# Side-chain replacements in a minibinder against PCu(A)C

The target was the copper chaperone PCu(A)C from Burkholderiales.

Target sequence: MTFISCLMTLLKEKFMKDLFVMFLLLMASASVRAEVTIDNPWVRATVPQQKFTGAFMQITSSTPARLVAAQSPVAEHLEIHEMKMESGVMKMREVPGLSILPGKVVQLSPGGYHVMFMGLKHQVKDGDMVPIKLIFERPDRQNEVVEIKAIARPLNAGSEKSE

Starting binder: DEKLKIIEAYIKEFSNNPDNPEDAFDTLLKFLEELAKDNPKFREALQQLKDIHKYVRKLKKKKGGDEDSEEIKQAIIEYLAMFLFFEERD

Backbone model:
């Protein structure tokens, strides 16, 4: 009785220690989480041999972040661009980064900000799932990388108004 | 530089001409054909614009209306904006 009771106590103590260590490991694993959220990502489908296209999405972040780069296996190079009508001509320019402030939704839409694909390796067809890696700078911290899959929409797709 | 300004003028006419966008587009293509004689980049752009335009014509012929033509025109405008961006970068 006494020996068995003592042994059971020691086994419970070891079990609780192991469970506590496992819990701490699980908590440590949860400490690496994305602070940036991407909603409704899509890519414009192309005609055959077209070498560029655009991706669109909504971006939010729980902390200040800055979208500075993008990568995808479907293209040679991606950039962050702003498209704007200037004197009756649609113009675009590269922006070095796009600030994402907490509490604000940043819209990447046709005719505005977008992720530009350059040097497409293959035609993007309606319904294709296009992987995109988005790189966000954060002050005094390592960059956050967010991986998404954007659905390709037809050549005649437009941006839906947010209502 | 002077070539880009002429291209921009044709793009402006195409973008803002709701009555005869096809004529404005054809004029732009003819100018690009002349440029393509000396520069392969213009040849690629010309072929892709022709492919986009062919899609628009097939759509209009089959449907008899402008159901998707304005959105395809927007796709052409977006293509041309990217084309201008690359040429200005060079």
């Amino acid at each position: 009785m006494t020996f068995i009771s003592c042994l059971m106590t020691l086994l419970k103590e070891k079990f609780m220690k192991d469970l506590f260590v496992m819990f701490l490991l699980l908590m440590a694993s949860a400490s690496v989480r994305a602070e940036v959220t991407i909603d409704n990502p899509w890519v414009r489908a192309t005609v055959p041999q077209q070498k560029f296209t655009g991706a669109f999405m909504q971006i939010t972040s729980s902390t200040p972040a800055r979208l500075v780069a993008a990568q995808s296996p479907v293209a040679e190079h991606l950039e962050i661009h702003e498209m704007k009508m200037e004197s009756g001509v649609m113009k675009m320019r590269e922006v070095p980064g796009l600030s994402i402030l907490p509490g604000k939704v940043v819209q990447l839409s046709p005719g505005g900000y977008h992720v530009m694909f350059m040097g497409l390796k293959h035609q993007v067809k309606d319904g294709d799932m296009v992987p995109i890696k988005l790189i966000f700078e954060r002050p005094d911290r390592q960059n956050e990388v967010v991986e998404i899959k954007a659905i390709a929409r037809p050549l005649n797709a437009g941006s839906e108004k947010s209502e | 530089d002077e070539k880009l300004k002429i291209i921009e003028a044709y793009i402006k006419e195409f973008s803002n001409n709701p009555d005869n966008p096809e004529d404005a587009f054809d004029t732009l293509l003819k100018f690009l054909e002349e440029l393509a004689k000396d520069n392969p980049k213009f040849r690629e752009a010309l072929q892709q614009l022709k492919d986009i335009h062919k899609y628009v014509r097939k759509l209009k012929k089959k449907k008899g209306g402008d159901e998707d033509s304005e959105e395809i025109k927007q796709a052409i405008i977006e293509y041309l904006a990217m084309f201008l961006f690359f040429e200005e970068r060079d």

All structures and binding outcomes described here were computed, and none was measured.

## Helix 4 and the target's strands

The first variant combined Asp68→Arg, Glu71→Thr, Met82→Phe and Phe85→Ile, and predicted affinity fell sharply. In the starting binder, Asp68 and Glu71 had met target Asn156, while Met82 and Phe85 of helix 4 covered target Phe52, His81, Met92 and Met116. The variant could not be placed reliably, leaving the cause unresolved.

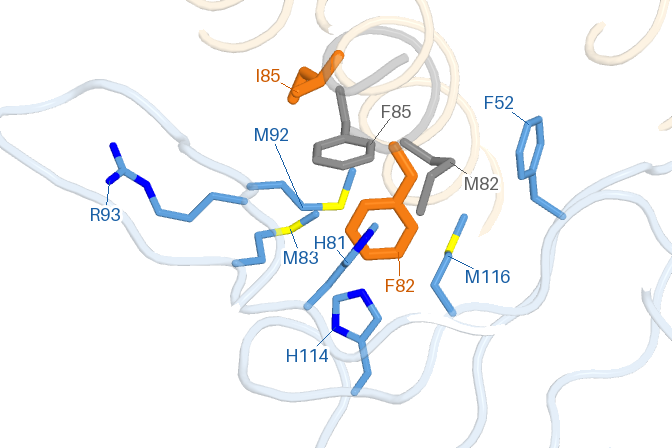
Met82→Phe and Phe85→Ile near target Phe52, His81, Met92 and Met116, with old side chains gray, new ones orange and target residues blue. Throughout, dashed lines are the polar contacts of just the one model drawn; the text follows the consensus of the predictions, so the two can differ.

## Helix 3 and the target's loops

Gln48→Asn with Tyr55→Glu was predicted to strengthen binding, and this variant became the incumbent. The shorter Asn48 gave up a hydrogen bond to the backbone of target Gln49 but added contact with Val47. Glu55 still lay against target Leu155, and binder Leu59 reached target Pro154. Smaller side chains may have let helix 3 settle better.

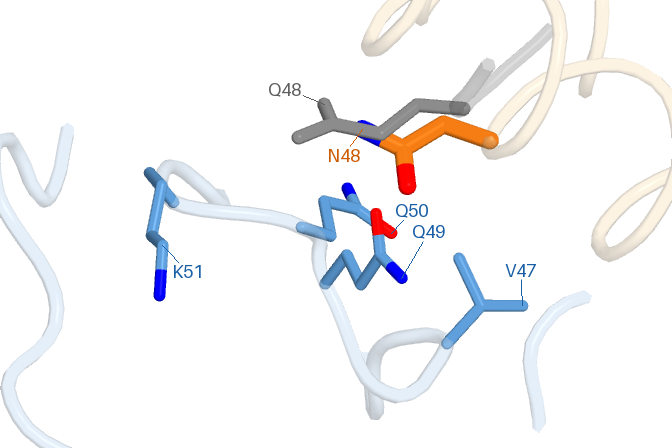
Gln48→Asn beside target Val47, Gln49 and Gln50.

Glu55→Gln and Leu59→Lys gave a predicted loss. Gln55 stayed against target Leu155, but Lys59 only grazed Pro154, whereas leucine had rested on both Pro154 and Asn156. A charged side chain may suit that loop surface poorly.

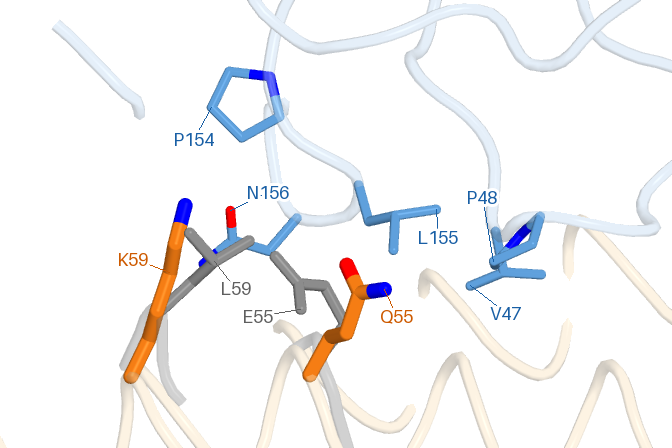
Leu59→Lys and Glu55→Gln near target Pro154, Leu155 and Asn156.

## Helix 4 and its flanking contacts

With Gln74→Glu and Arg89→Lys, predicted affinity was essentially unchanged. Position 74 remained at the fringe, near target Ser159. Lys89 preserved arginine's salt bridge to target Glu79 but not that to Glu94, which therefore seemed dispensable. The incumbent was retained.

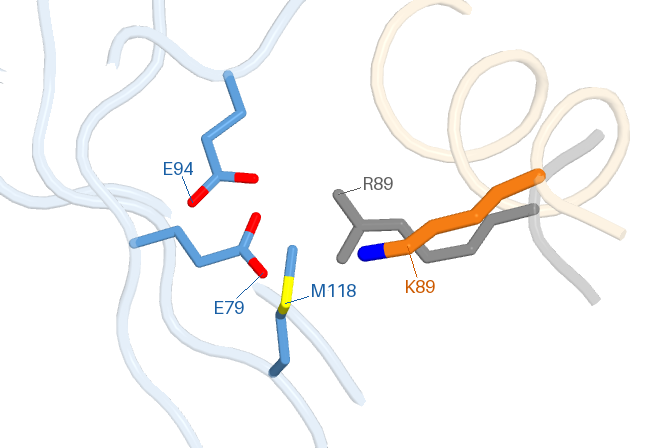
Arg89→Lys near target Glu79 and Glu94.

A variant carrying Asp26→Glu, Gln47→Glu, Tyr79→Phe and Phe85→Pro was predicted to weaken binding greatly. Positions 26 and 47 stayed clear of the target. Phe79 lost target Phe52, Pro85 abandoned His81, Met92 and Arg93, and the binder shifted. Proline removes the aromatic ring and can distort a helix, making it a plausible contributor.

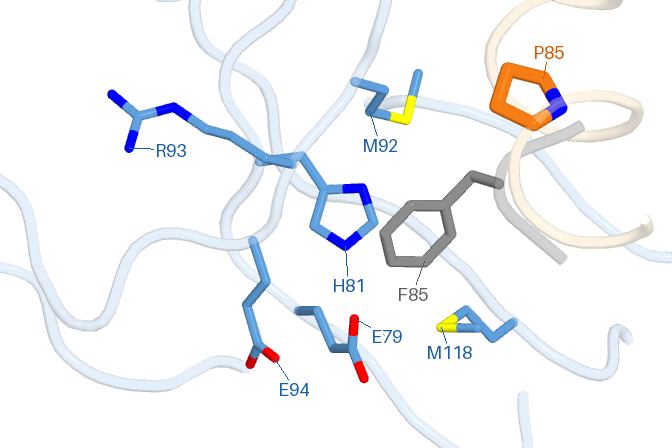
Phe85→Pro near target His81, Met92 and Arg93.

Glu8→Asp, Glu44→Ile, Tyr79→His and Phe86→Tyr produced a large predicted loss. In helix 1, the shorter Asp8 no longer reached target Val89 or Lys91, while position 44 remained marginal. His79 kept tyrosine's partners, target Gln50 and Phe52, and Tyr86 traded Met116 for Lys51. These changes did not single out a cause.

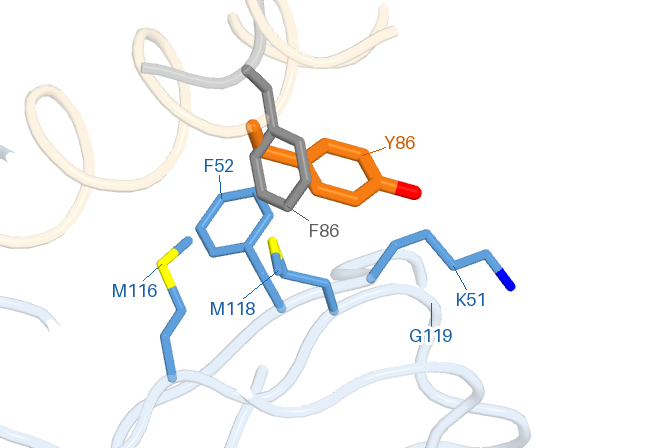
Phe86→Tyr near target Lys51, Phe52, Met116 and Met118.

For Glu8→Ala, Glu44→Gln, Gln47→Arg and Tyr79→His, predicted affinity again fell steeply. No dependable binding arrangement emerged. Of the original residues, Glu8 and Tyr79 had made firm contacts, and the recurrence of His79 suggested that the smaller, more polar ring was a poor partner for target Phe52.

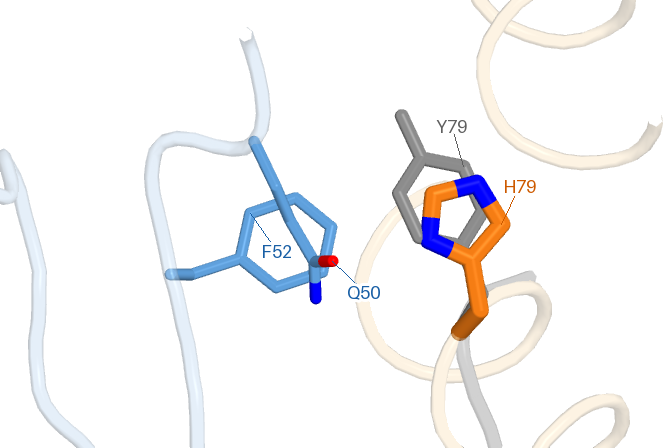
Tyr79→His beside target Gln50 and Phe52.

## Around the Pro154–Asn156 loop

Glu8→Ala, Leu59→Phe, Ala75→Val and Phe83→Met left predicted affinity about level, and the incumbent stood. Phe59 kept target Asn156 but lost Pro154, Val75 gained a firmer contact with Leu155, and Met83 lacked phenylalanine's faint contact with Phe52. Ala8 could not pair with target Lys91, so that salt bridge was apparently optional here.

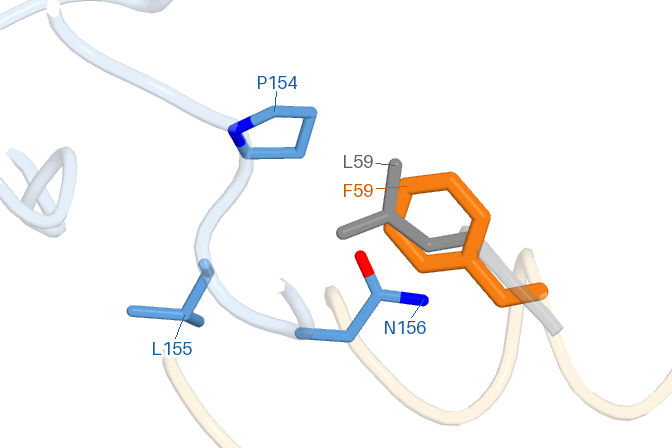
Leu59→Phe near target Pro154, Leu155 and Asn156.

The combination of Ile11→Val, Asn17→Pro, Leu59→Gln and Glu78→Asp brought a large predicted loss. Val11 withdrew from target Met90, and position 17 remained outside the interface. Asp78 kept the salt bridge to target Arg44 but no longer lay along its side chain. Gln59 formed hydrogen bonds to the backbone of target Leu155 and Asn156, which perhaps could not offset the reduced nonpolar contact.

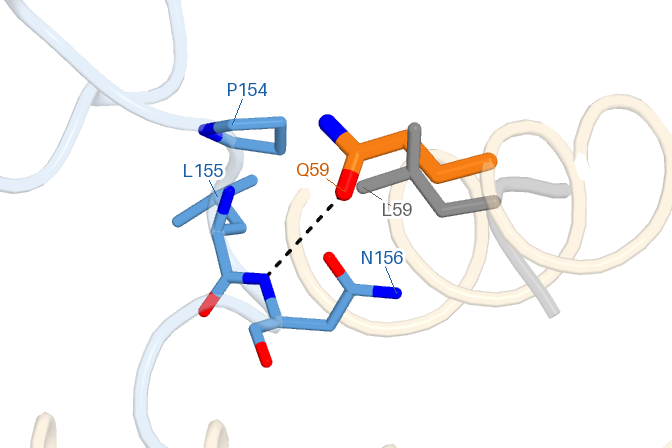
Leu59→Gln near target Pro154, Leu155 and Asn156.

Asp51→Val with Glu55→Trp was predicted to weaken binding. Val51 met target Val47 as aspartate had, but Trp55 turned from Leu155 toward Thr46 and Val47. Binder Leu59 also lost target Pro154, suggesting that the added bulk unsettled helix 3.

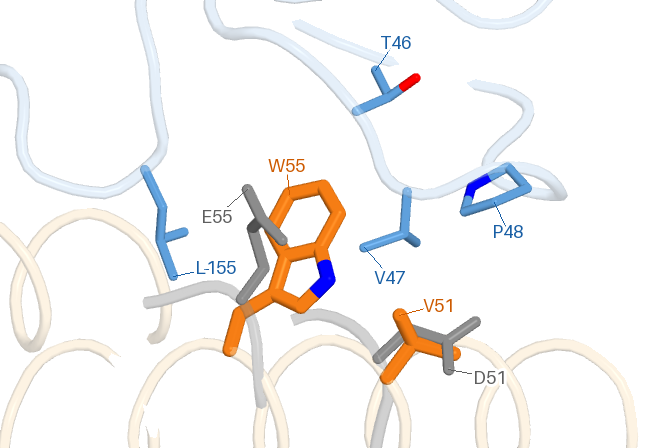
Glu55→Trp and Asp51→Val near target Thr46, Val47 and Leu155.

## The methionine-rich face and its rim

Val56→Glu and Phe86→Tyr made no appreciable difference to predicted affinity and were not carried forward. Glu56 gave up valine's contact with target Leu155, and Tyr86 kept Phe52 and Met118 but lost Met116. New contacts, including a hydrogen bond from binder Asn16 to the backbone of target Gly88, may have compensated.

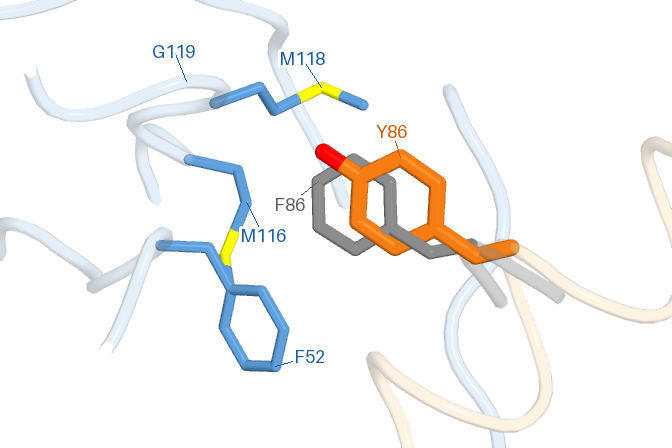
Phe86→Tyr near target Phe52, Met116 and Met118.

With Glu8→Asp, Asn48→Tyr, Lys60→Arg and Glu71→Arg, predicted affinity fell markedly. Asp8 lost the salt bridge to target Lys91, and the bulky Tyr48 kept Gln50 but not Val47 or Gln49. Arg60 lost a faint contact with target Asn156, and Arg71 lay against that residue without glutamate's hydrogen bond. The loosened hold on both loops may explain the result.

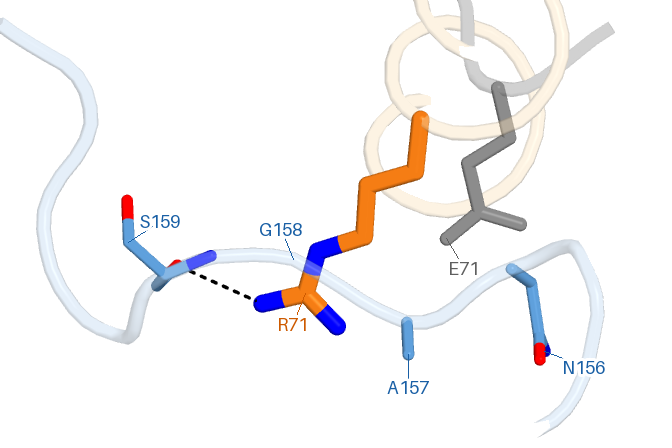
Glu71→Arg near target Asn156 and Ser159.

Phe85→Leu and Phe86→Trp together gave a predicted loss. Leu85 retained target His81 and Met92 but not Arg93, while Trp86 kept only Met118, leaving Phe52 and Met116. Both replacements were hydrophobic, so shape appeared to matter on this face.

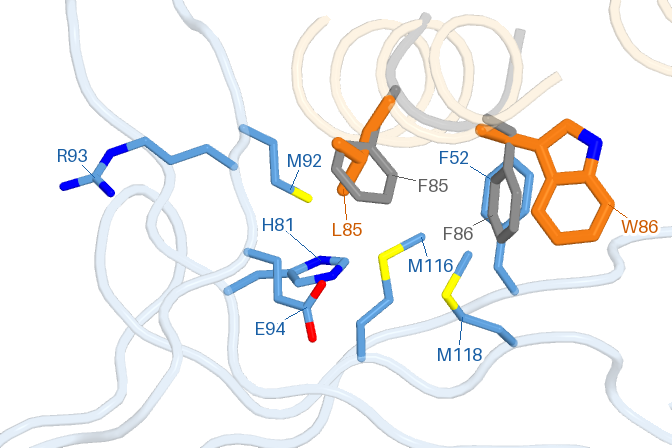
Phe85→Leu and Phe86→Trp near target Phe52, His81, Met92 and Met118.

Glu44→Gln, Asn48→Arg, Glu71→Tyr and Met82→Phe were predicted to weaken binding severely. Gln44 lost its marginal contacts, Arg48 left target Val47, and Tyr71 made no hydrogen bond to Asn156. Phe82 kept methionine's partners and added target Met83 and His114. Wider contact need not mean better fit, and a rigid ring may have suited this site less than flexible methionine.

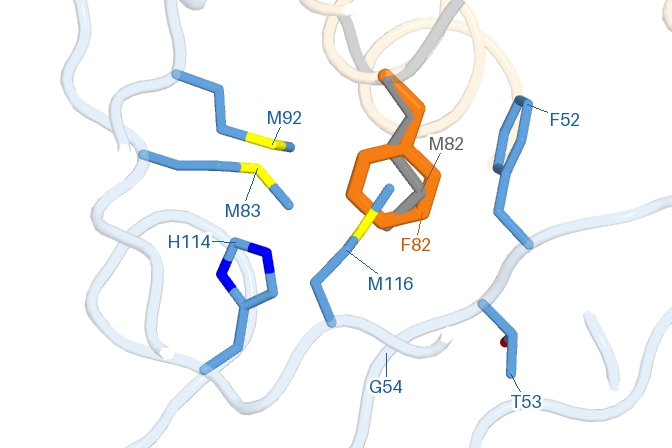
Met82→Phe among target Phe52, Met83, Met92, His114 and Met116.

For Asp26→Lys, Asp51→Gly, Lys63→Gln and Phe85→Tyr, predicted affinity rose, and the variant became the incumbent. Lys26 stayed away from the target, and Gly51 only brushed Val47. Gln63 formed a hydrogen bond to target Asn156, which lysine had merely grazed. Tyr85 kept its ring against target His81 and Met92, exchanged Arg93 for Met116, and added a hydrogen bond to Glu79. The new polar contacts probably helped, although no replacement was tested alone.

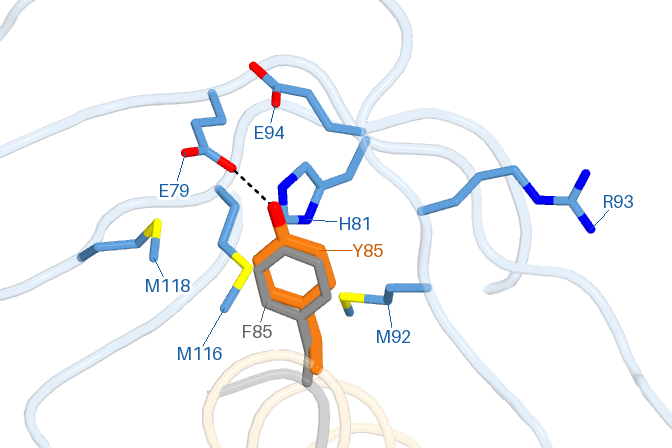
Phe85→Tyr near target Glu79, His81, Met92 and Met116.

Gln74→Met with Ala81→Leu was predicted to weaken binding relative to this new incumbent. Met74 scarcely reached target Ser159. Leu81 added target Met83 and Lys91 to alanine's partners, Met90 and Met92. However, binder Glu8, Lys12 and Tyr85 lost contacts with target Lys91, Gly88 and Met92, respectively, as though the larger side chain had wedged the surfaces apart.

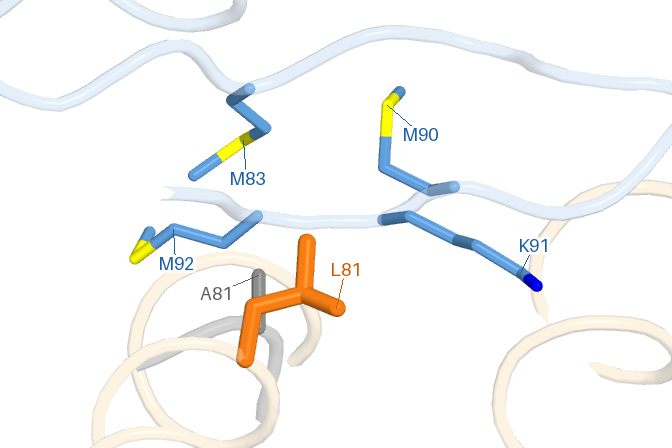
Ala81→Leu among target Met83, Met90, Lys91 and Met92.

## The interface as a whole

The best design carried Gln48→Asn, Tyr55→Glu, Asp26→Lys, Asp51→Gly, Lys63→Gln and Phe85→Tyr. Its interface was modelled with confidence, and its predicted affinity was far above that of the starting binder.

Final binder: DEKLKIIEAYIKEFSNNPDNPEDAFKTLLKFLEELAKDNPKFREALQNLKGIHKEVRKLKKKQGGDEDSEEIKQAIIEYLAMFLYFEERD

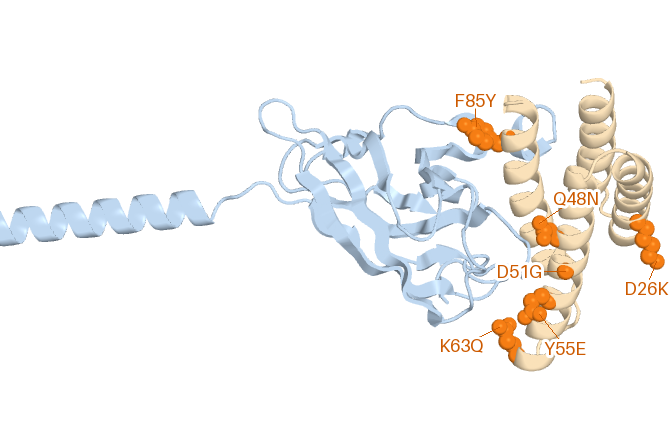
The final complex, with the target pale blue, the binder pale orange and side chains that differ from the start as orange spheres.

Because replacements came in groups, preferences at single positions remained inferences. The predictions favored a closely fitted helix 4 across the target's methionine-rich strands. This meant a small Ala81 against target Met90 and Met92, a flexible Met82 against Phe52, Met92 and Met116, and aromatic Tyr79 and Phe86 against Phe52 and Met118, respectively. At binder position 85 they favored tyrosine, whose ring covered target His81 and Met92 while its hydroxyl reached Glu79.

Around this core, the predictions favored Glu78 opposite target Arg44, a positive residue at 89 opposite Glu79, and hydrogen-bonding Gln63 and Glu71 beside Asn156. Along helix 3 they favored a compact Asn48, Glu55 beside target Leu155, and a hydrophobic residue at 59. Helix 1 bordered target Gly88–Lys91, although its salt bridge could be spared in one variant.

The changes to avoid, each associated with predicted losses, were added bulk at binder positions 48, 55, 81 and 82, tryptophan at 86, a polar residue at 59, replacement of Glu71 or Tyr79, and removal of the aromatic ring at 85.